# Substitutions in a minibinder against a Vibrio cholerae transglycosylase SLT domain protein

The starting design is a 78-residue, three-helix minibinder, modelled on a transglycosylase SLT domain-containing protein from Vibrio cholerae. All structures and binding outcomes described here come from computation, not experiment.

Target sequence: MRFAKKAISSVVLLIAFPSFAIDCDKYWEYYDGAGKQFNIDPFLLKAVCIKESQETPGAVNKKNRDMSIDYGACQINSFWTDLFENKFSVPMKEVEQSARTSIFAGAYVLAYNFNLKGKNLNSLGAYNVGWRKEDQKVRDRYAREVIQLRNKIAVKCRKDKG

Starting design: MSDDDDDDDDFENSFFAPSPESLKKFKKSLKKNAKKLAKSIGSDPDPSDDDISILRLMLALLEFYEEQEEVFEEIFKK

This is the structural model for those sequences.
């Protein structure tokens, strides 16, 4: 009876994980500007965009179950297409390809959620999975992971000015 | 690192819940910054596409704040 138990070493490797390496300077002017203009914590906004695409302009996710598409560095959902593109003439192609436009769009979505339902774990997690009752566990986990990453960013990136 | 409970509490405390007063303050600041950007765009012979898009996103959020303000005014029967 000597197998499977040895896989514990593999679990440790999985915990050692992926590189959400924090580059404090990457797009910081955009996060700081969007945060100030939209009243969003810029470290929180950066945490969202790191978690969503590792801050990667041009990232596209077509694998959502509801057939929606996520665009750009901050993974802006196609739900927003009517407001952004059709009403306010912000092209979703630009949201996809421009880091600056994607970050400002992400700040809009967070500001919208926080003003709609207050600032809490649910309105933060709704950035990822919306408001469906069935998604409560995923929504909560996403929000907690973003807050943890936000705190790591804030510690690392405030200290670099010394 | 043993302050993860504080992470959640700090998040909720770092952004006040919407109220008529906080909404009015945010709207005023956003309007000021949108006007500043609009003037910059208007004086630029070749403004960037993302400057224009950012202004439009600010206008979208201003419209949303105005709708929320109308809800508050309806409650008080302005």
């Amino acid at each position: 009876m000597r197998f499977a138990k040895k896989a514990i070493s593999s679990v440790v490797l999985l915990i050692a994980f992926p590189s959400f390496a924090i580059d404090c300077d990457k797009y910081w002017e955009y996060y700081d500007g969007a945060g100030k203009q939209f009243n969003i914590d810029p470290f929180l906004l950066k945490a969202v965009c790191i978690k969503e695409s590792q801050e990667t302009p041009g990232a596209v996710n077509k694998k959502n179950r509801d057939m929606s598409i996520d665009y750009g560095a901050c993974q802006i959902n196609s739900f927003w297409t009517d407001l952004f593109e059709n009403k306010f003439s912000v092209p979703m192609k630009e949201v996809e390809q421009s880091a600056r436009t994607s970050i400002f769009a992400g700040a809009y979505v967070l500001a919208y959620n926080f003003n709609l339902k207050g600032k809490n774990l649910n309105s933060l997690g709704a950035y990822n999975v919306g408001w469906r009752k069935e998604d409560q566990k995923v929504r909560d986990r996403y929000a907690r992971e973003v807050i943890q990453l936000r705190n790591k960013i804030a510690v690392k990136c405030r200290k670099d000015k010394g | 690192m043993s302050d993860d409970d504080d992470d959640d509490d700090d998040f909720e405390n770092s952004f006040f819940a919407p109220s008529p007063e906080s909404l009015k303050k945010f709207k005023k600041s956003l309007k000021k910054n949108a006007k500043k950007l609009a003037k910059s765009i208007g004086s630029d012979p070749d403004p960037s596409d993302d400057d224009i898009s950012i202004l439009r996103l600010m206008l979208a959020l201003l419209e949303f704040y105005e709708e929320q303000e109308e809800v508050f005014e309806e409650i008080f029967k302005k």

Binder helix 3 lies across an aromatic target surface formed by F38, F84, F88, F104, Y108 and Y112, and forms salt bridges with target R100 and K87. Helix 2 runs beside target Q37 to N39, while helix 1 and the following loop reach the region around target K119. Substitutions always refer to the binder, and target residues are identified as such.

## 1. F11L and D51W

Together, F11L in helix 1 and D51W in helix 3 rank far worse than the starting design. F11 sat among target L44, F114, K119, N120, L124 and I147, and D51 formed a salt bridge with target R100. The variant cannot be placed reliably, so its contacts are unknown. Either the smaller hydrophobic side chain or the lost charge could be responsible.

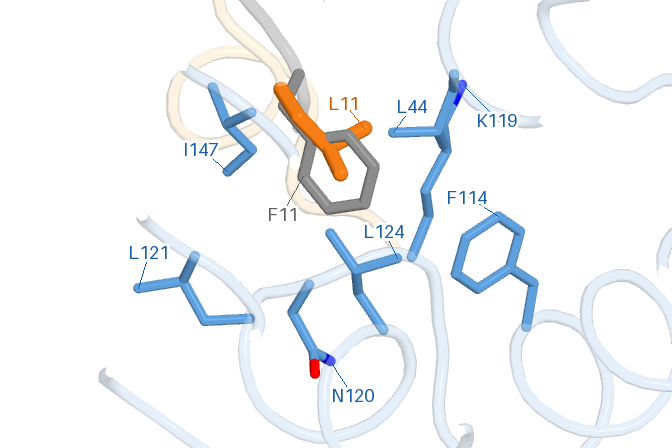
F11L beside target L44, F114, K119, L124 and I147, with the old side chain gray, the new one orange and target residues blue. The close-ups each come from a single predicted structure, whose polar contacts are dashed; some don't hold up in repeat predictions, and the text doesn't count them.

## 2. P18L and L23H

The variant combining P18L in the loop with L23H in helix 2 is predicted to bind more weakly. H23 hydrogen-bonds to target N115, which leucine only grazed, but L18 gives up proline's contacts with target N115 and G118. The binder repositions, and F11 loses target L44, F114 and K119. The rigidity of proline may have helped hold this segment in place.

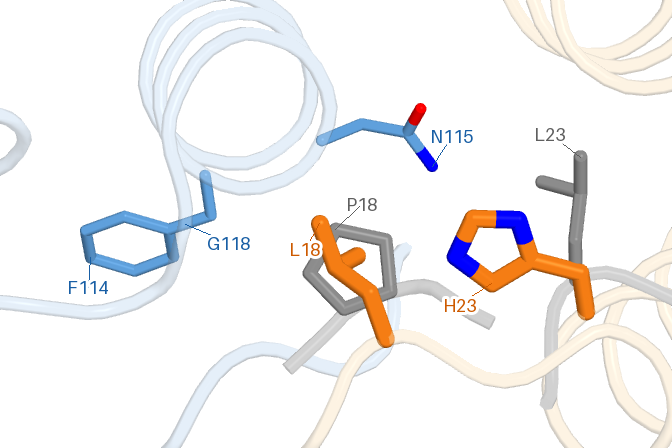
P18L and L23H with target F114, N115 and G118.

## 3. D51Y and M58L

D51Y and M58L, both in helix 3, are predicted to destabilize the complex markedly. L58 touches target Q37 and F38 as methionine did, whereas Y51 rests against target R100 without a salt bridge. The missing charge is the more evident explanation, although neither substitution is tested alone.

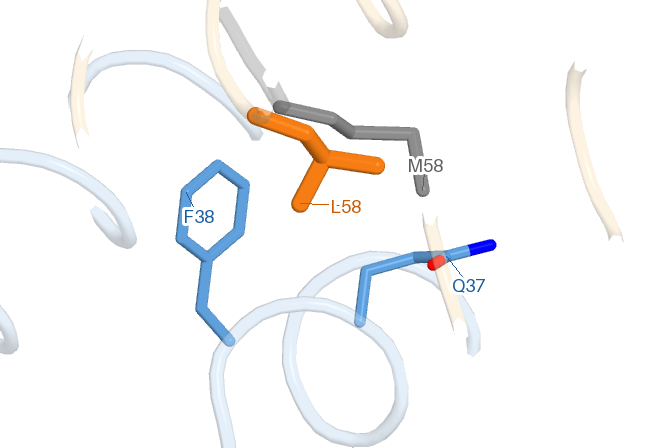
M58L with target Q37 and F38.

## 4. I54E and R56K

With I54E and R56K in helix 3, the design comes out far behind in the prediction. I54 lay against target R100 and F104, while R56 contacted target S89 and V90 and hydrogen-bonded to the S89 backbone. No dependable binding mode emerges. Glutamate may be costly at a partly nonpolar site, and lysine may not reproduce arginine's hydrogen bond.

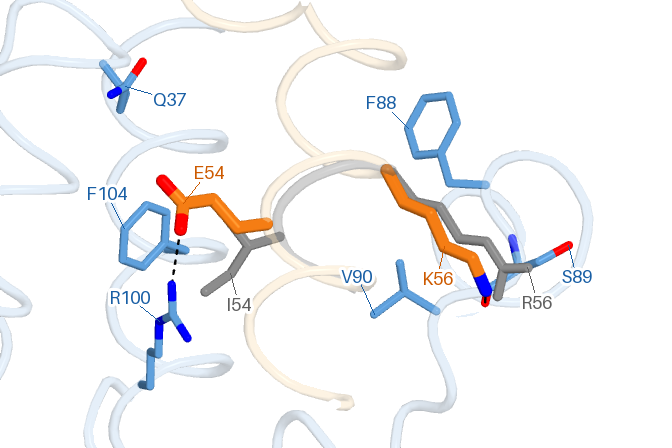
I54E and R56K with target F88, S89, V90, R100 and F104.

## 5. L59F and A60I

The helix 3 pair L59F and A60I ranks worse. I60 adds target L83 and F84 to alanine's contacts with target F88 and Y108, but F59 only brushes F88, which leucine engaged. Binder L57 also loses target V90, and M58 loses target F38, suggesting that the extra bulk disturbs the seating of the helix.

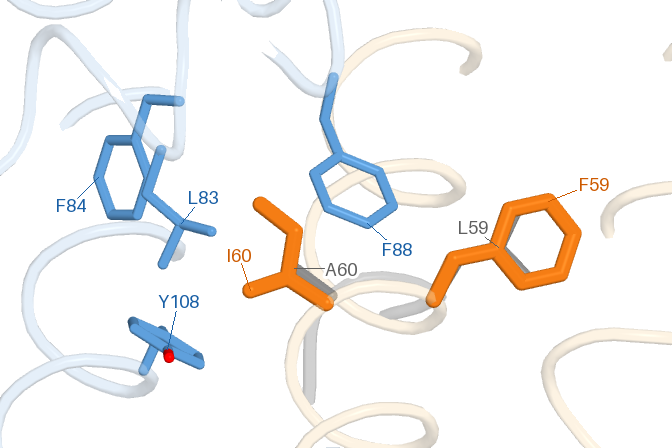
L59F and A60I with target L83, F84, F88 and Y108.

## 6. G42E and F64L

G42E in helix 2 and F64L in helix 3 are jointly predicted to be beneficial, and the variant becomes the best design so far. Position 42 has no persistent target contact before or after, and L64 retains phenylalanine's contacts with target Y112 and N115. The binder settles differently, with F26 gaining target Q37 and F38 while F11 loses some partners. Leucine may fit more easily, or glutamate may support the helix better than glycine.

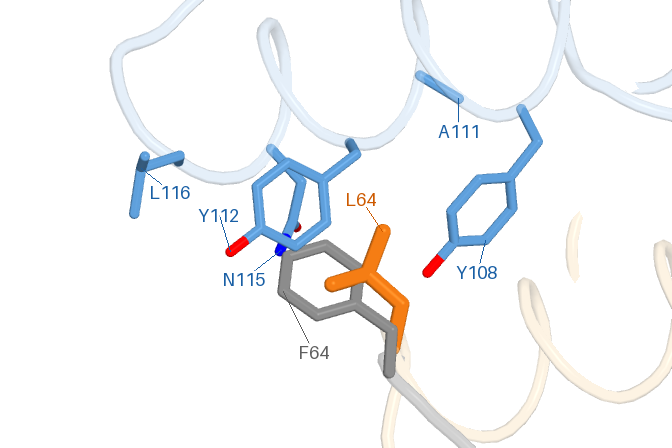
F64L with target Y108, A111, Y112, N115 and L116.

## 7. L61Q

L61Q, in helix 3, is predicted to bind more tightly and is carried forward. Leucine touched target F38 and Y108, whereas glutamine keeps only F38. The binding mode adjusts, bringing binder F11 against target L124. The local contacts do not explain the gain, but they show that this position accepts a polar side chain.

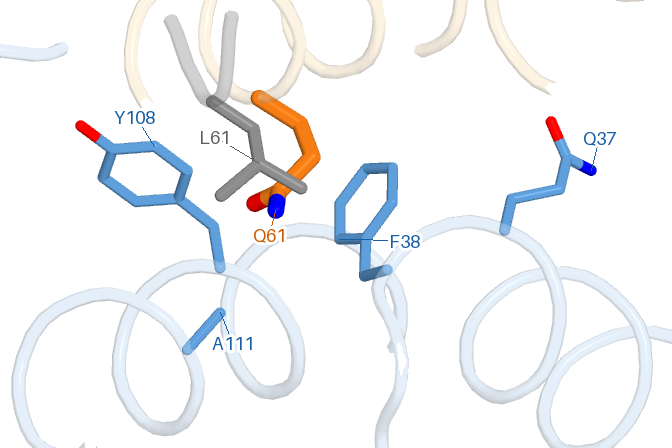
L61Q with target Q37, F38, Y108 and A111.

## 8. R56Y

R56Y, in helix 3, ranks far worse than the best design so far. Tyrosine lies against target F88 and S89 but loses arginine's hydrogen bond to the S89 backbone, and the binder moves. A long, flexible hydrogen-bond donor appears to suit this target loop better than a ring.

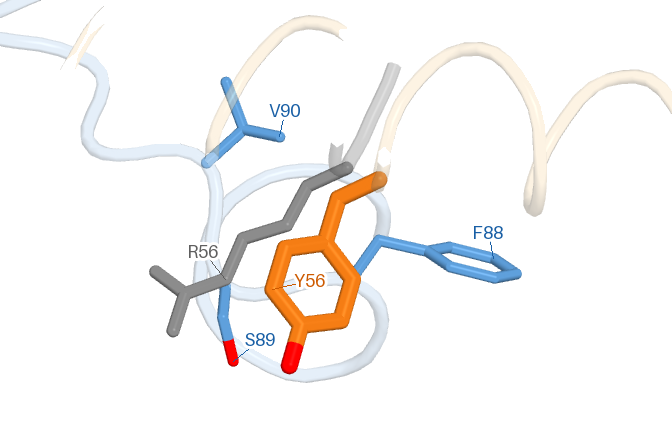
R56Y with target F88, S89 and V90.

## 9. D50S and S53W

Introducing D50S and S53W into helix 3 is predicted to be strongly deleterious. D50, despite lying near the like-charged target E94, formed a salt bridge with target R100 and hydrogen bonds to target S98 and T101. S50 has only a hydrogen bond to R100. W53 presses against target V90, P91 and E94, which serine scarcely reached, and the binder shifts. The added surface apparently fails to replace the polar network, or itself causes crowding.

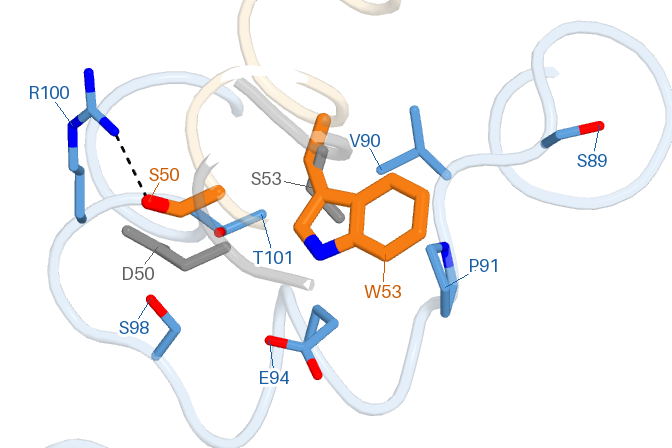
D50S and S53W with target V90, P91, E94, S98, R100 and T101.

## 10. I54L

On its own, I54L in helix 3 is predicted to bind much more weakly. Isoleucine fitted against target R100, T101 and F104, and with leucine the complex has no well-defined arrangement. Because the side chains are isomers, the site probably depends on isoleucine's β-branched shape as well as its hydrophobicity.

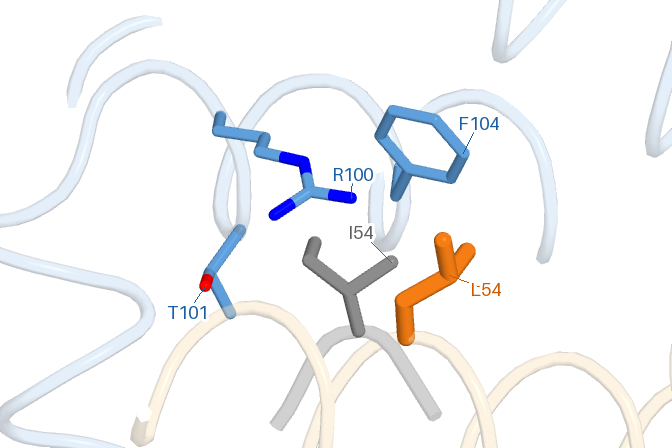
I54L with target R100, T101 and F104.

## 11. D50Q and Y65R

The variant with D50Q and Y65R, both in helix 3, comes out behind in the prediction. Q50 still touches target R100 but lacks the salt bridge and the hydrogen bonds to target S98 and T101. Y65 lay on target F38 and bonded to the target backbone at Q37 and N39, whereas R65 bonds to the backbone of target N115 as the binder reorients. Either loss could matter.

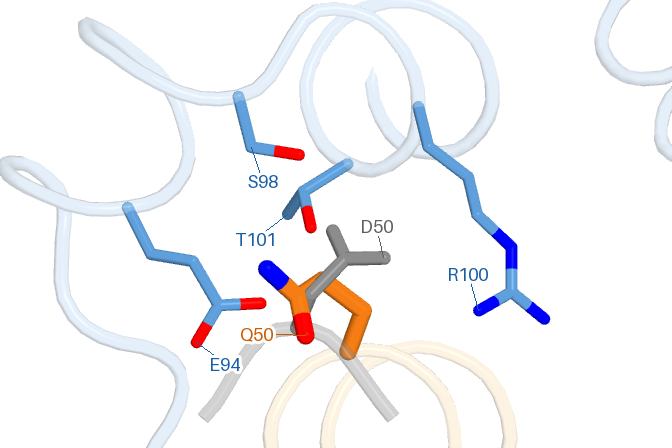
D50Q with target E94, S98, R100 and T101.

## 12. D5E and F26L

D5E in helix 1 and F26L in helix 2 are together predicted to stabilize the complex, giving a new best design so far. Neither acid at position 5 holds a lasting target contact, and L26 meets target N39 as phenylalanine did. Binder R56 gains contact with target V90, but the cause of the improvement remains unclear.

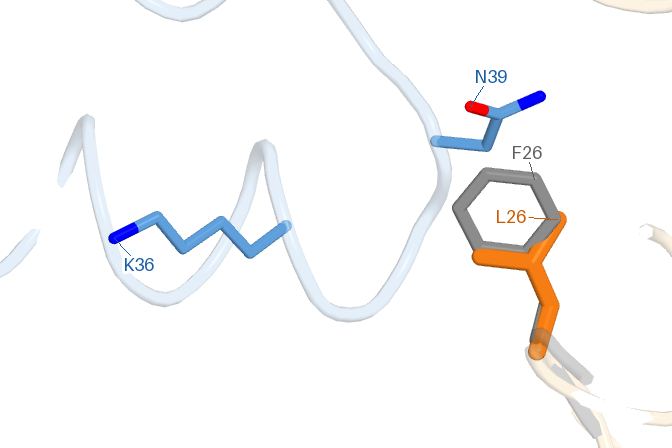
F26L with target K36 and N39.

## 13. E70K

E70K, in helix 3, is predicted to be essentially neutral and is not retained. Neither side chain consistently reaches the target, which probably explains why the charge reversal is tolerated.

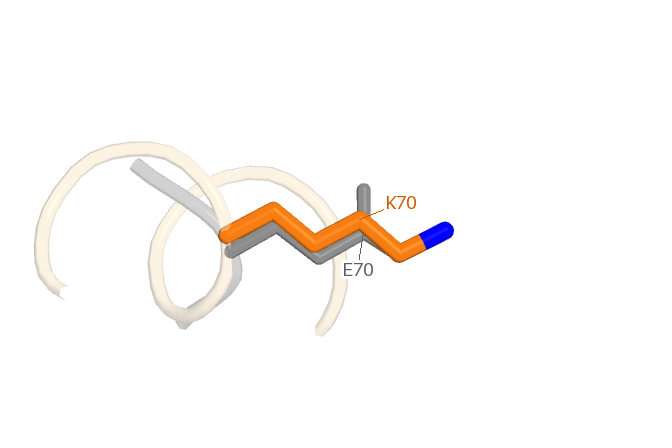
E70K, with no target residue near enough to be drawn.

## 14. R56Q and E63W

Combining R56Q and E63W in helix 3 ranks far worse. Q56 keeps target V90 but trades target S89 for F88. W63 lies against target K87 and F88, replacing glutamate's salt bridge with K87. Binder D50 also loses its salt bridge with target R100, so weaker charge pairing is a plausible cause.

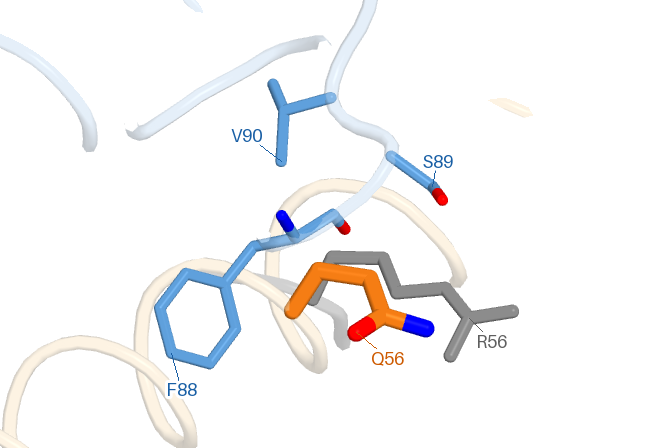
R56Q with target F88, S89 and V90.

## 15. L26K and L64M

L26K in helix 2, paired with L64M in helix 3, is predicted to weaken binding. K26 still meets target N39, and M64 adds target N115 to leucine's contacts with target Y108, A111 and Y112. However, binder L57 loses target F84 and Y65 no longer rests on target F38, hinting at a poorer fit along helix 3.

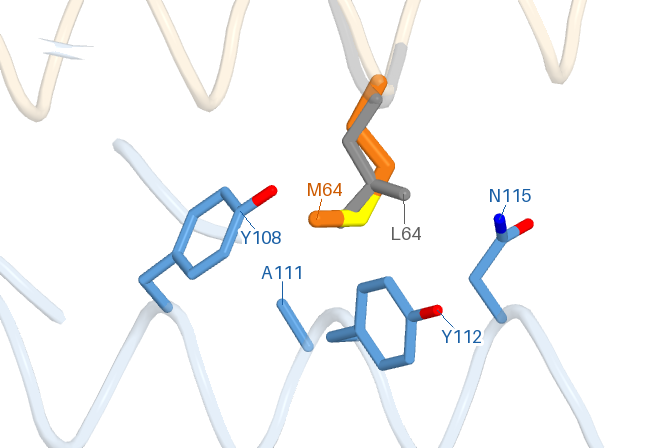
L64M with target Y108, A111, Y112 and N115.

## 16. L26F and L64I

The reversion L26F in helix 2, together with L64I in helix 3, falls far behind in the prediction. Position 26 keeps target N39. I64 retains target Y108 and Y112 but loses A111, and binder I54 loses target T101. Isoleucine's branching may fit poorly here, although the reversion could also contribute.

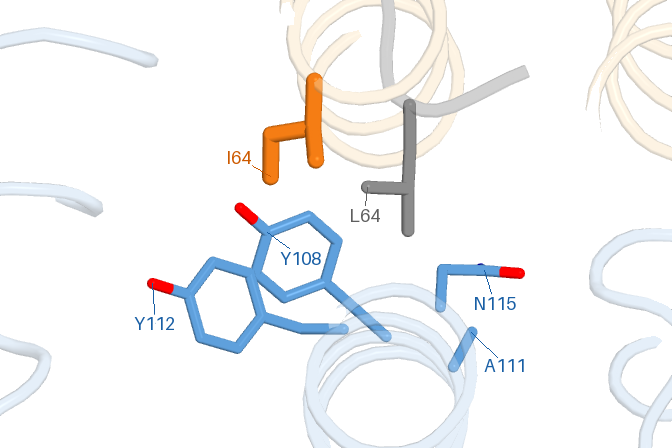
L64I with target Y108, A111, Y112 and N115.

## 17. F11I and L30K

F11I in helix 1 and L30K in helix 2 are predicted to destabilize the complex. F11 occupied the pocket lined by target L44, F114, L124 and I147, whereas I11 has no stable partner in the rearranged complex. K30 hydrogen-bonds to target N39 and the backbone of target K36 and Q37, a region leucine only skimmed. These bonds apparently do not compensate for the vacated pocket.

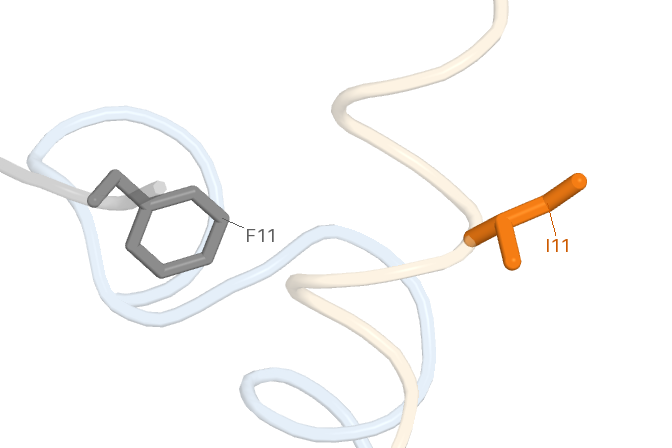
F11I, with the old binder superimposed on the new pose and no target residue near enough to be drawn.

## The final design and what the target prefers

Variant 12 is the best overall, carrying D5E, F26L, G42E, L61Q and F64L. It ranks far better than the starting design, and its interface is predicted with confidence.

Final design: MSDDEDDDDDFENSFFAPSPESLKKLKKSLKKNAKKLAKSIESDPDPSDDDISILRLMLAQLELYEEQEEVFEEIFKK

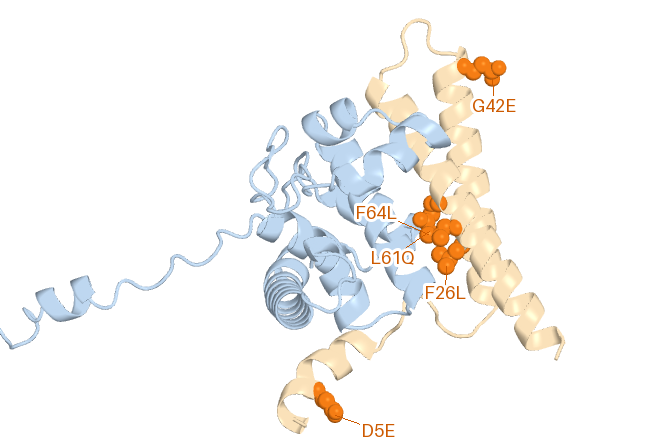
The final complex, with the target pale blue, the binder pale orange and side chains that differ from the start as orange spheres.

The predictions favor a binder that lays helix 3 along the target's aromatic surface, with isoleucine at position 54 against target F104, L57 beside target F84 and a small residue at 60. Leucine at 64, against target Y108, A111 and Y112, is present in the best-ranked designs, and glutamine outranks leucine at 61. Binder Y65 meets target F38 and the adjacent backbone, while phenylalanine at 11 fills a separate hydrophobic pocket.

Around this core, the predictions favor acidic residues at 50 and 51 for target R100, glutamate at 63 for target K87, and arginine at 56 beside target S89 and V90. They disfavor trading these charges for aromatic or neutral side chains, shrinking F11, replacing P18 and adding bulk at 53, 59 or 60, although most of this evidence comes from paired substitutions. The clearest single-substitution warnings are R56Y and I54L: neither an added ring nor similar hydrophobicity is predicted to make up for a specific fit.